Student: The target is a bacterial protein containing a mannose-6-phosphate isomerase type II C-terminal domain: MYHFTEERPWGGFENLLEADTHKVKRLVVKPGQRLSYQLHRKRQEHWFIVSGNGIATIDDKEISIQQGDTLDVAIEQKHRIANTGDEDLIFIEVQIGTYFGEDDIERLSDDYQRA

The starting design is an 84-residue minibinder: MSLKEKYKLPKDTPEGKAFQRELFREIFRVMSKAADEFVRRRKAGEVSPEETREYWAKRDKLLAVYYAIEEGNFGVVDYFKSIQ

Structure prediction before any mutation:
Amino acid sequence: MYHFTEERPWGGFENLLEADTHKVKRLVVKPGQRLSYQLHRKRQEHWFIVSGNGIATIDDKEISIQQGDTLDVAIEQKHRIANTGDEDLIFIEVQIGTYFGEDDIERLSDDYQRA
Amino acid sequence: MSLKEKYKLPKDTPEGKAFQRELFREIFRVMSKAADEFVRRRKAGEVSPEETREYWAKRDKLLAVYYAIEEGNFGVVDYFKSIQ
Repeated sequence: MYHFTEERPWGGFENLLEADTHKVKRLVVKPGQRLSYQLHRKRQEHWFIVSGNGIATIDDKEISIQQGDTLDVAIEQKHRIANTGDEDLIFIEVQIGTYFGEDDIERLSDDYQRA
Repeated sequence: MSLKEKYKLPKDTPEGKAFQRELFREIFRVMSKAADEFVRRRKAGEVSPEETREYWAKRDKLLAVYYAIEEGNFGVVDYFKSIQ
């Protein structure tokens, strides 16, 4: 059904717009799934919840979210979103900054052995 | 090629990409099955708060394995087997 640029175990996303100072994604999170807990040093994010419900965690504080809610994520602010409902959780993420590469993702829950 | 030899495959080769896709399919299967059962049981009122915490903890470990495989760290397969 969805047009994903990239699939993930938790769902996937489509890149809607890429520009020098901002990037827009639509993300789909399946029921019972969540993104890794992470932060970014070179961008901030703004989320608009399109449908579904769940819990966002921002700097270790849990916030219930539902359709129509908006959240802001500052540079270096820890964040993740979880689908605690039984329908897809869909949100728009607007990234603002000067660099959007994957090496600016610092995942906080990765404690496996890297060899 | 043995499993241990596959751990050394560069991710940007046809052989490395094929092994990566094989591992992704298994990780997706395991994560999806666990999530479907958890959601079903939670909706039925059959999950305690402690079981909820345990689900999310294991789910995060599986997601970490996925990202390690995406980066080409195929040795994490031993860890993946250990949490099954």

Where do they meet?

Tutor: Mostly at the target's loops. Binder helices 2 and 3 cover target residues Arg8 to Trp10 and Pro31 to Ser36, while helix 4 rests against the target's Tyr112. All the structures and binding changes here are computational predictions, with nothing measured.

Student: What happens with Tyr67Glu and Val76Ala?

Tutor: The mutant ranks far worse, so the starting design remains the current lead. Tyr67, on helix 3, hydrogen-bonds to the target's Trp10 and lies against its Arg107, while Val76, on helix 4, touches its Tyr112. Both edits remove packing surface, which may explain why the mutant has no reliable placement.

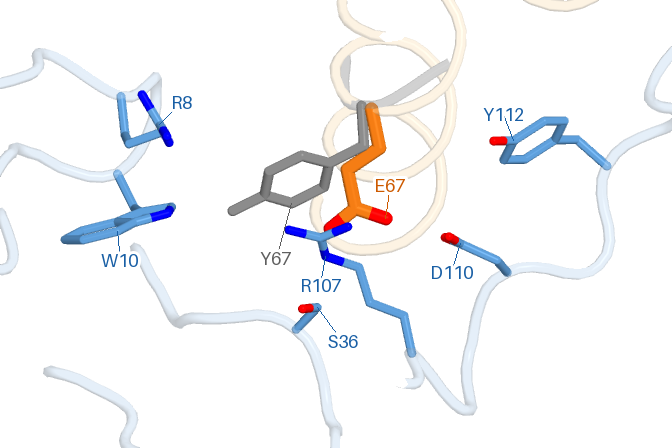
Tyr67Glu overlaid on the starting pose, with the old side chain gray, the new one orange, and target residues including Trp10 and Arg107 blue. Each close-up shows one of several predicted models, with close polar atoms joined by dashes; the text follows the consensus of the predictions, so the two can differ.

Student: And Val76Ala paired with Asn73Asp?

Tutor: The modelled interface improves, and both edits enter the current lead. The binder's loop residue Asn73 only grazes the target's Tyr112, whereas Asp73 hydrogen-bonds to it. Ala76 keeps the packing on that tyrosine and adds a backbone hydrogen bond. Binder Tyr67 also gains a hydrogen bond to target Arg107. The pair may seat Tyr112 more snugly, though neither edit can be credited alone.

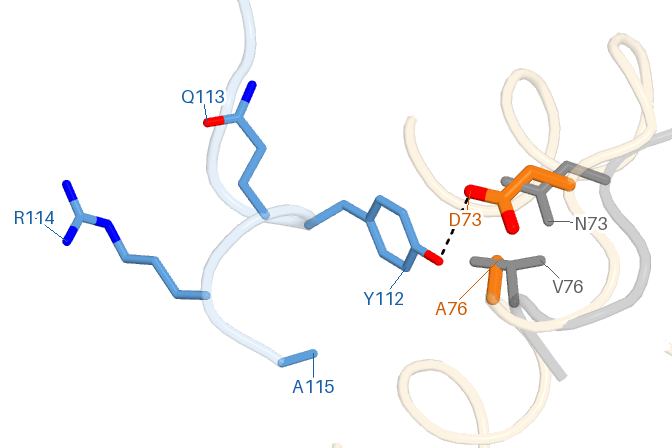
Asn73Asp and Val76Ala beside target Tyr112, Gln113 and Arg114.

Student: How does Tyr67Glu fare with Val77Ala?

Tutor: It is predicted to impair binding severely, leaving no dependable pose. Val77, on helix 4, has no lasting target contact, while Tyr67 packs and hydrogen-bonds with the target's Arg107. Suspicion falls on losing the ring: glutamate complements arginine's charge but offers no broad, flat surface.

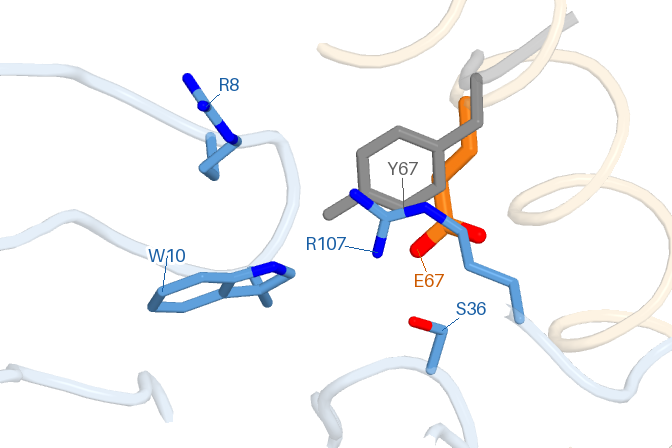
Tyr67Glu overlaid on the earlier pose, near target Arg8, Trp10 and Arg107.

Student: What about Tyr55Ser and Arg59Lys, on helix 3?

Tutor: The modelled interface deteriorates sharply. In the current lead, Tyr55 covers the target's Gly32 and hydrogen-bonds to its backbone, while Arg59 bonds to target Gln33 and the backbone of Arg34. The mutant cannot be placed confidently. Serine probably lacks the tyrosine's reach, though the lysine may contribute too.

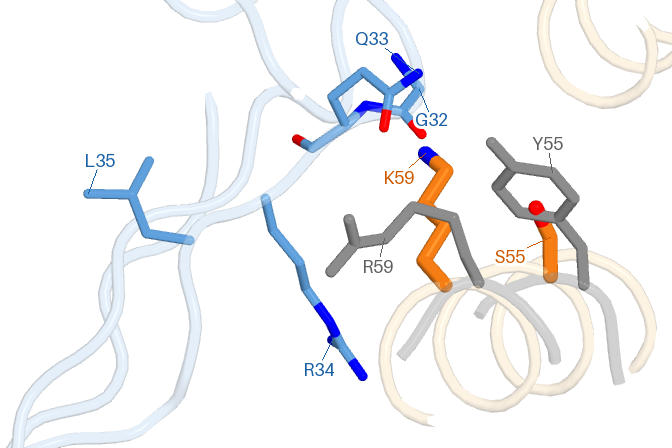
Tyr55Ser and Arg59Lys on the earlier pose, along target Gly32 to Leu35.

Student: And their neighbours, with Trp56Arg and Asp60Asn?

Tutor: That mutant ranks far worse, with no convincing docking. Trp56 lies across the target's Gly32, Gln33 and Arg34, and Asp60 forms a salt bridge with that arginine. Removing a negative charge and adding a positive one beside it is plausibly a poor electrostatic match.

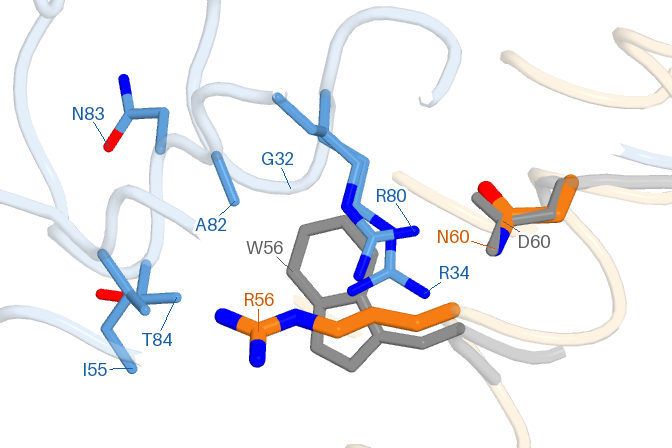
Trp56Arg and Asp60Asn on the earlier pose, near target Gly32, Arg34 and Arg80.

Student: What do Lys61Ile and Ala76Val do?

Tutor: They are predicted to impair binding greatly. Lys61, on helix 3, rests against the target's Asp111, and Ala76 against its Tyr112; the mutant's pose is uncertain. Isoleucine may suit an acidic neighbour poorly. Valine is tolerated in the starting design, but might fit differently alongside the binder's Asp73.

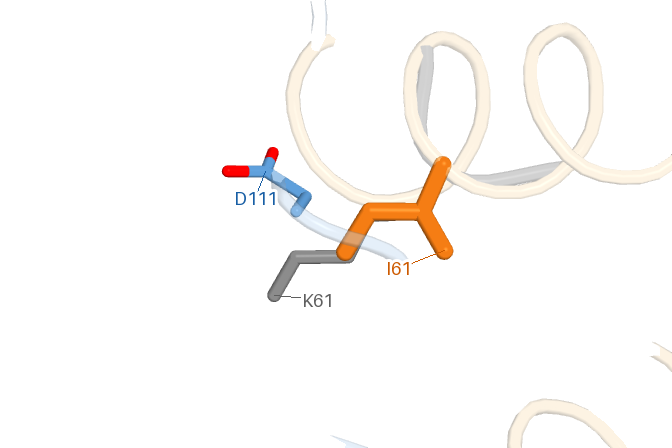
Lys61Ile on the earlier pose, beside target Asp111.

Student: Suppose the edits are Lys61Asn and Tyr67Lys.

Tutor: The ranking is far worse, and no trustworthy pose emerges. These replace the side chains meeting the target's Asp111 and Arg107. Lysine at 67 loses the ring, as glutamate does, and could also repel the arginine, although the edit at 61 clouds the attribution.

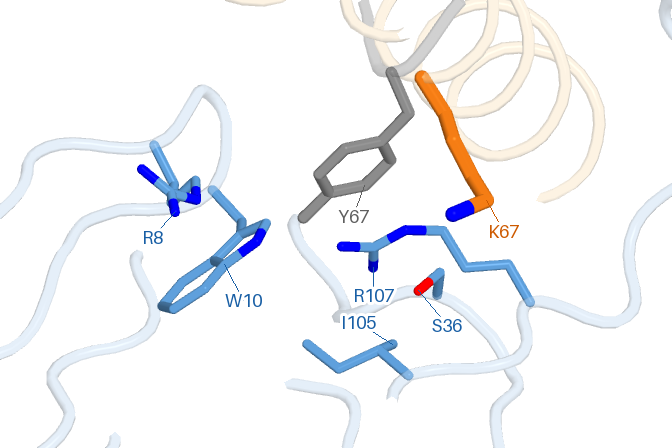
Tyr67Lys on the earlier pose, among target Arg8, Trp10 and Arg107.

Student: How about Asp60Gln with Ala64Gly?

Tutor: The modelled interface deteriorates badly, and the binder's position becomes unclear. Glutamine lacks the charge for Asp60's salt bridge to target Arg34. Ala64 only brushes target Ser109, but glycine's flexibility could weaken helix 3.

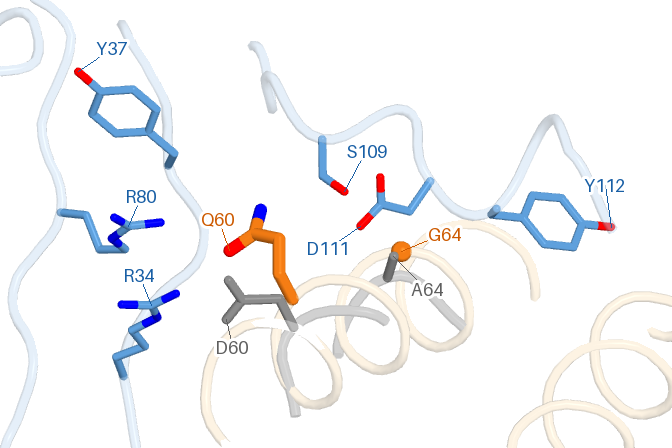
Asp60Gln and Ala64Gly on the earlier pose, near target Arg34, Arg80 and Ser109.

Student: What comes of Phe28Thr and Arg59Asn?

Tutor: They are predicted to improve binding, and both join the current lead. On helix 2, Phe28 spans the target's Glu7, Arg8 and Pro9, whereas Thr28 touches just the proline. Asn59 keeps the hydrogen bond to target Gln33 and gives up the contacts with target Arg34, but it also removes a positive charge next to that arginine. Relief of repulsion may outweigh the lost contacts, though the two edits are not separated.

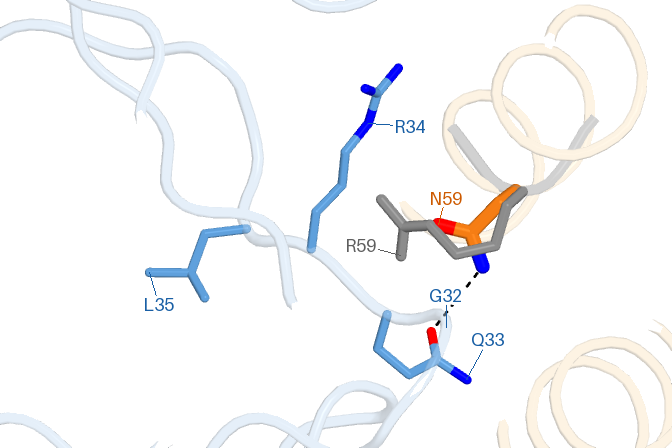
Arg59Asn beside target Gln33 and Arg34.

Student: And Ala64Ser with Glu70Lys?

Tutor: This mutant ranks far worse and adopts another pose. Glu70, on helix 3, forms a salt bridge with the target's Arg8, despite the target's Glu6 nearby; Lys70 instead lies against target His46. Ala64 skims target Asp110, while Ser64 has no consistent partner. Charge reversal is a plausible cause of the shift.

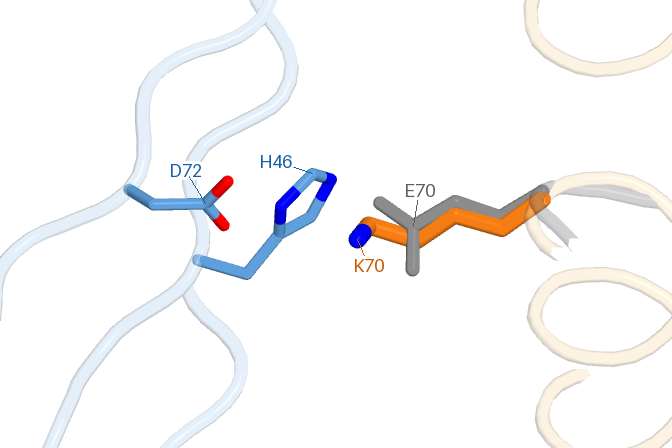
Glu70Lys near target His46 and Asp72, with the old binder overlaid on the new pose.

Student: What about Glu70Asn and Asp73Gln?

Tutor: The modelled interface deteriorates greatly, again with a changed pose. The salt bridge to target Arg8 and the hydrogen bond to target Tyr112 disappear, and neither new amide finds a stable contact. The acids may help orient the binder by holding separate target loops.

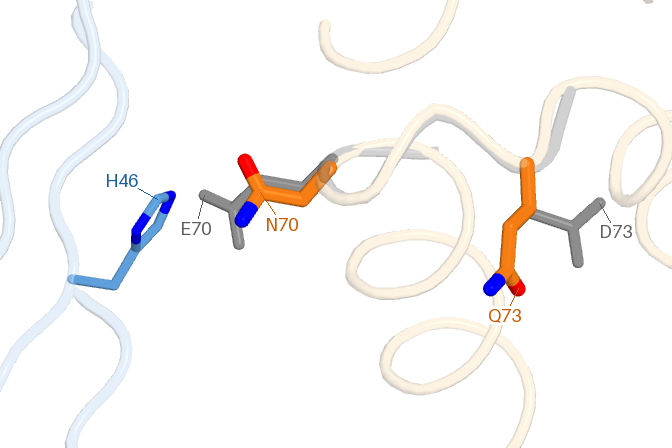
Glu70Asn and Asp73Gln with target His46, the old binder overlaid on the new pose.

Student: How do Glu70Leu and Tyr79Glu compare with the current lead?

Tutor: They rank worse. Leu70 cannot pair with target Arg8, and Glu79, on helix 4, loses the tyrosine's packing against target Tyr112. The binder's Asp73 also loses its hydrogen bond to Tyr112, and Ala76 its packing there, suggesting that these contacts support one another.

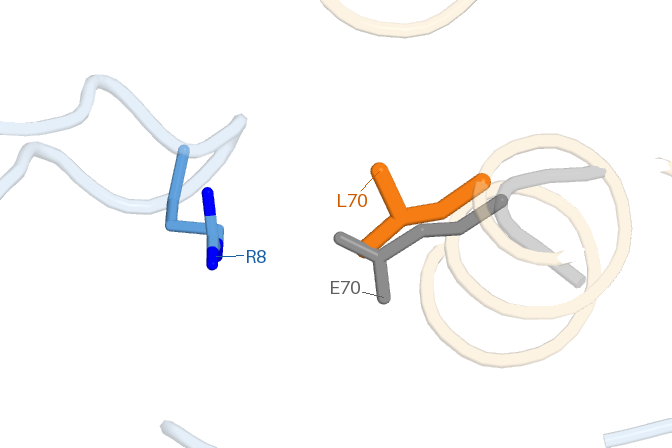
Glu70Leu beside target Arg8.

Student: And Ala64Ile with Tyr79Trp?

Tutor: The pair is predicted to impair binding. Ile64 reaches the target's Ser109 and Tyr112, where alanine hardly meets the target, and Trp79 keeps the packing on Tyr112. The contacts do not explain this loss.

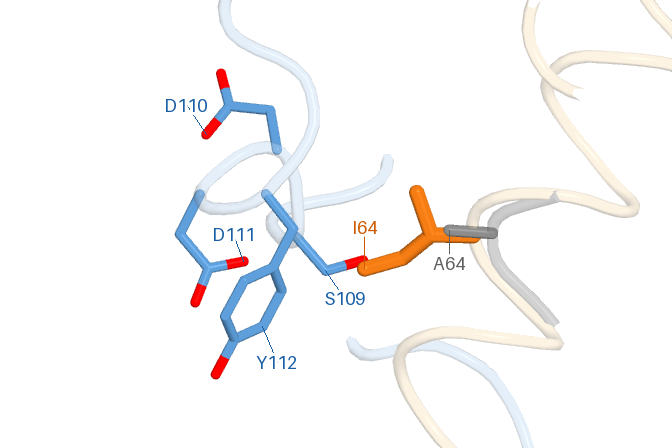
Ala64Ile beside target Ser109 to Tyr112.

Student: What happens with Lys43Val and Glu70Trp?

Tutor: The mutant ranks far worse and has no credible placement. Lys43, on helix 2, lies against target Asp86, and Glu70 pairs with target Arg8. Each edit puts a hydrophobic side chain where a complementary charge sits, which probably suits these partners poorly.

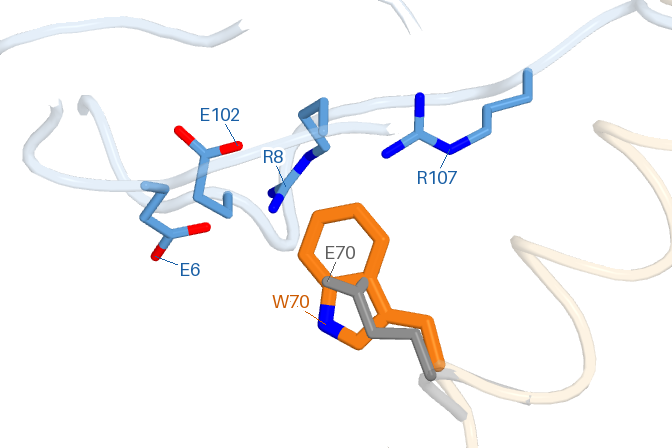
Glu70Trp on the earlier pose, near target Glu6, Arg8 and Glu102.

Student: What of Asp60Leu and Val65Leu?

Tutor: The modelled interface deteriorates steeply, leaving the pose unresolved. Val65, on helix 3, only grazes target Tyr112, so the lost salt bridge to target Arg34 is the likelier cause. That fits the asparagine and glutamine mutants at 60, although each also carries another edit.

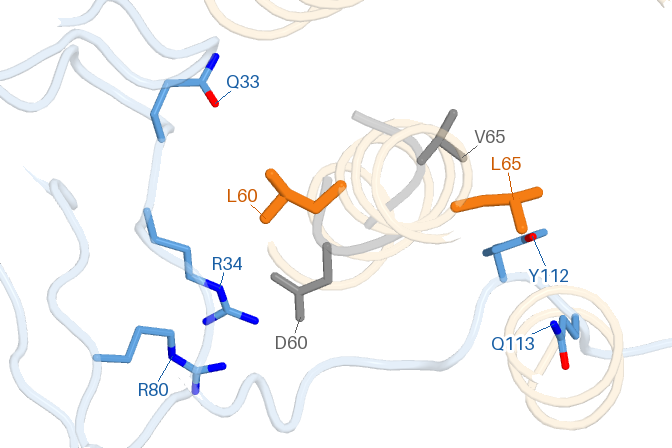
Asp60Leu and Val65Leu on the earlier pose, with target Arg34, Arg80 and Tyr112.

Student: And Val39Lys with Leu63Tyr?

Tutor: That ranks worse. On helix 2, Lys39 trades valine's packing on target Pro31 for contact with target Asp86, including a hydrogen bond to its backbone. On helix 3, Leu63 nestles among the target's Pro9, Trp10, Leu35 and Ser36. Tyr63 keeps the first two and hydrogen-bonds to target Gln33 and the Trp10 backbone. However, binder Arg42 and Tyr67 lose their bonds to the target's Thr84 backbone and Trp10, respectively. The new bonds seem to come at the expense of the existing fit.

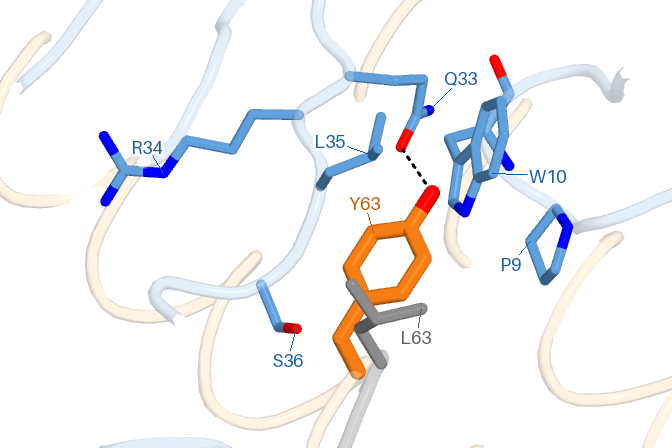
Leu63Tyr among target Pro9, Trp10, Gln33 and Leu35.

Student: Which design ranks best overall?

Tutor: The current lead, carrying Phe28Thr, Arg59Asn, Asn73Asp and Val76Ala. It ranks far better than the start and has a confidently predicted interface: MSLKEKYKLPKDTPEGKAFQRELFREITRVMSKAADEFVRRRKAGEVSPEETREYWAKNDKLLAVYYAIEEGDFGAVDYFKSIQ

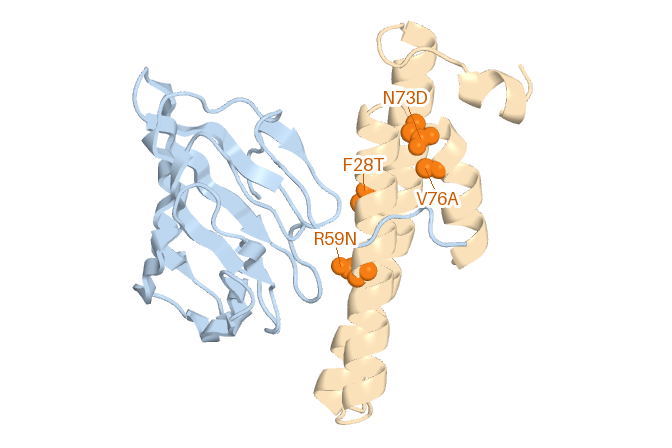
The final complex, with the target pale blue, the binder pale orange and the side chains changed from the start as orange spheres.

Student: So what does this target want from a binder?

Tutor: The predictions favor a helix 3 that combines close packing with acids facing the target's arginines. Aromatic Tyr55 and Trp56 cover the target loop around Gly32, Leu63 fits between target Trp10 and Leu35, and Tyr67 meets target Trp10 and Arg107. Asp60 and Glu70 pair with target Arg34 and Arg8, while neutral Asn59 bonds to target Gln33.

On helix 2, Thr28 and Met31 touch target Pro9, Val39 meets target Pro31, and basic Arg42 and Lys43 face target Asp86. Around the target's Tyr112, the favored combination is a hydrogen-bonding Asp73, a small Ala76 and an aromatic Tyr79.

The predictions argue against removing the acids at 60 and 70, replacing the rings at 55, 56 and 67, adding positive charge near target Arg34, or enlarging 63 and 64 just to gain contacts. Since every mutant carries two edits, each of these single-position preferences remains an inference.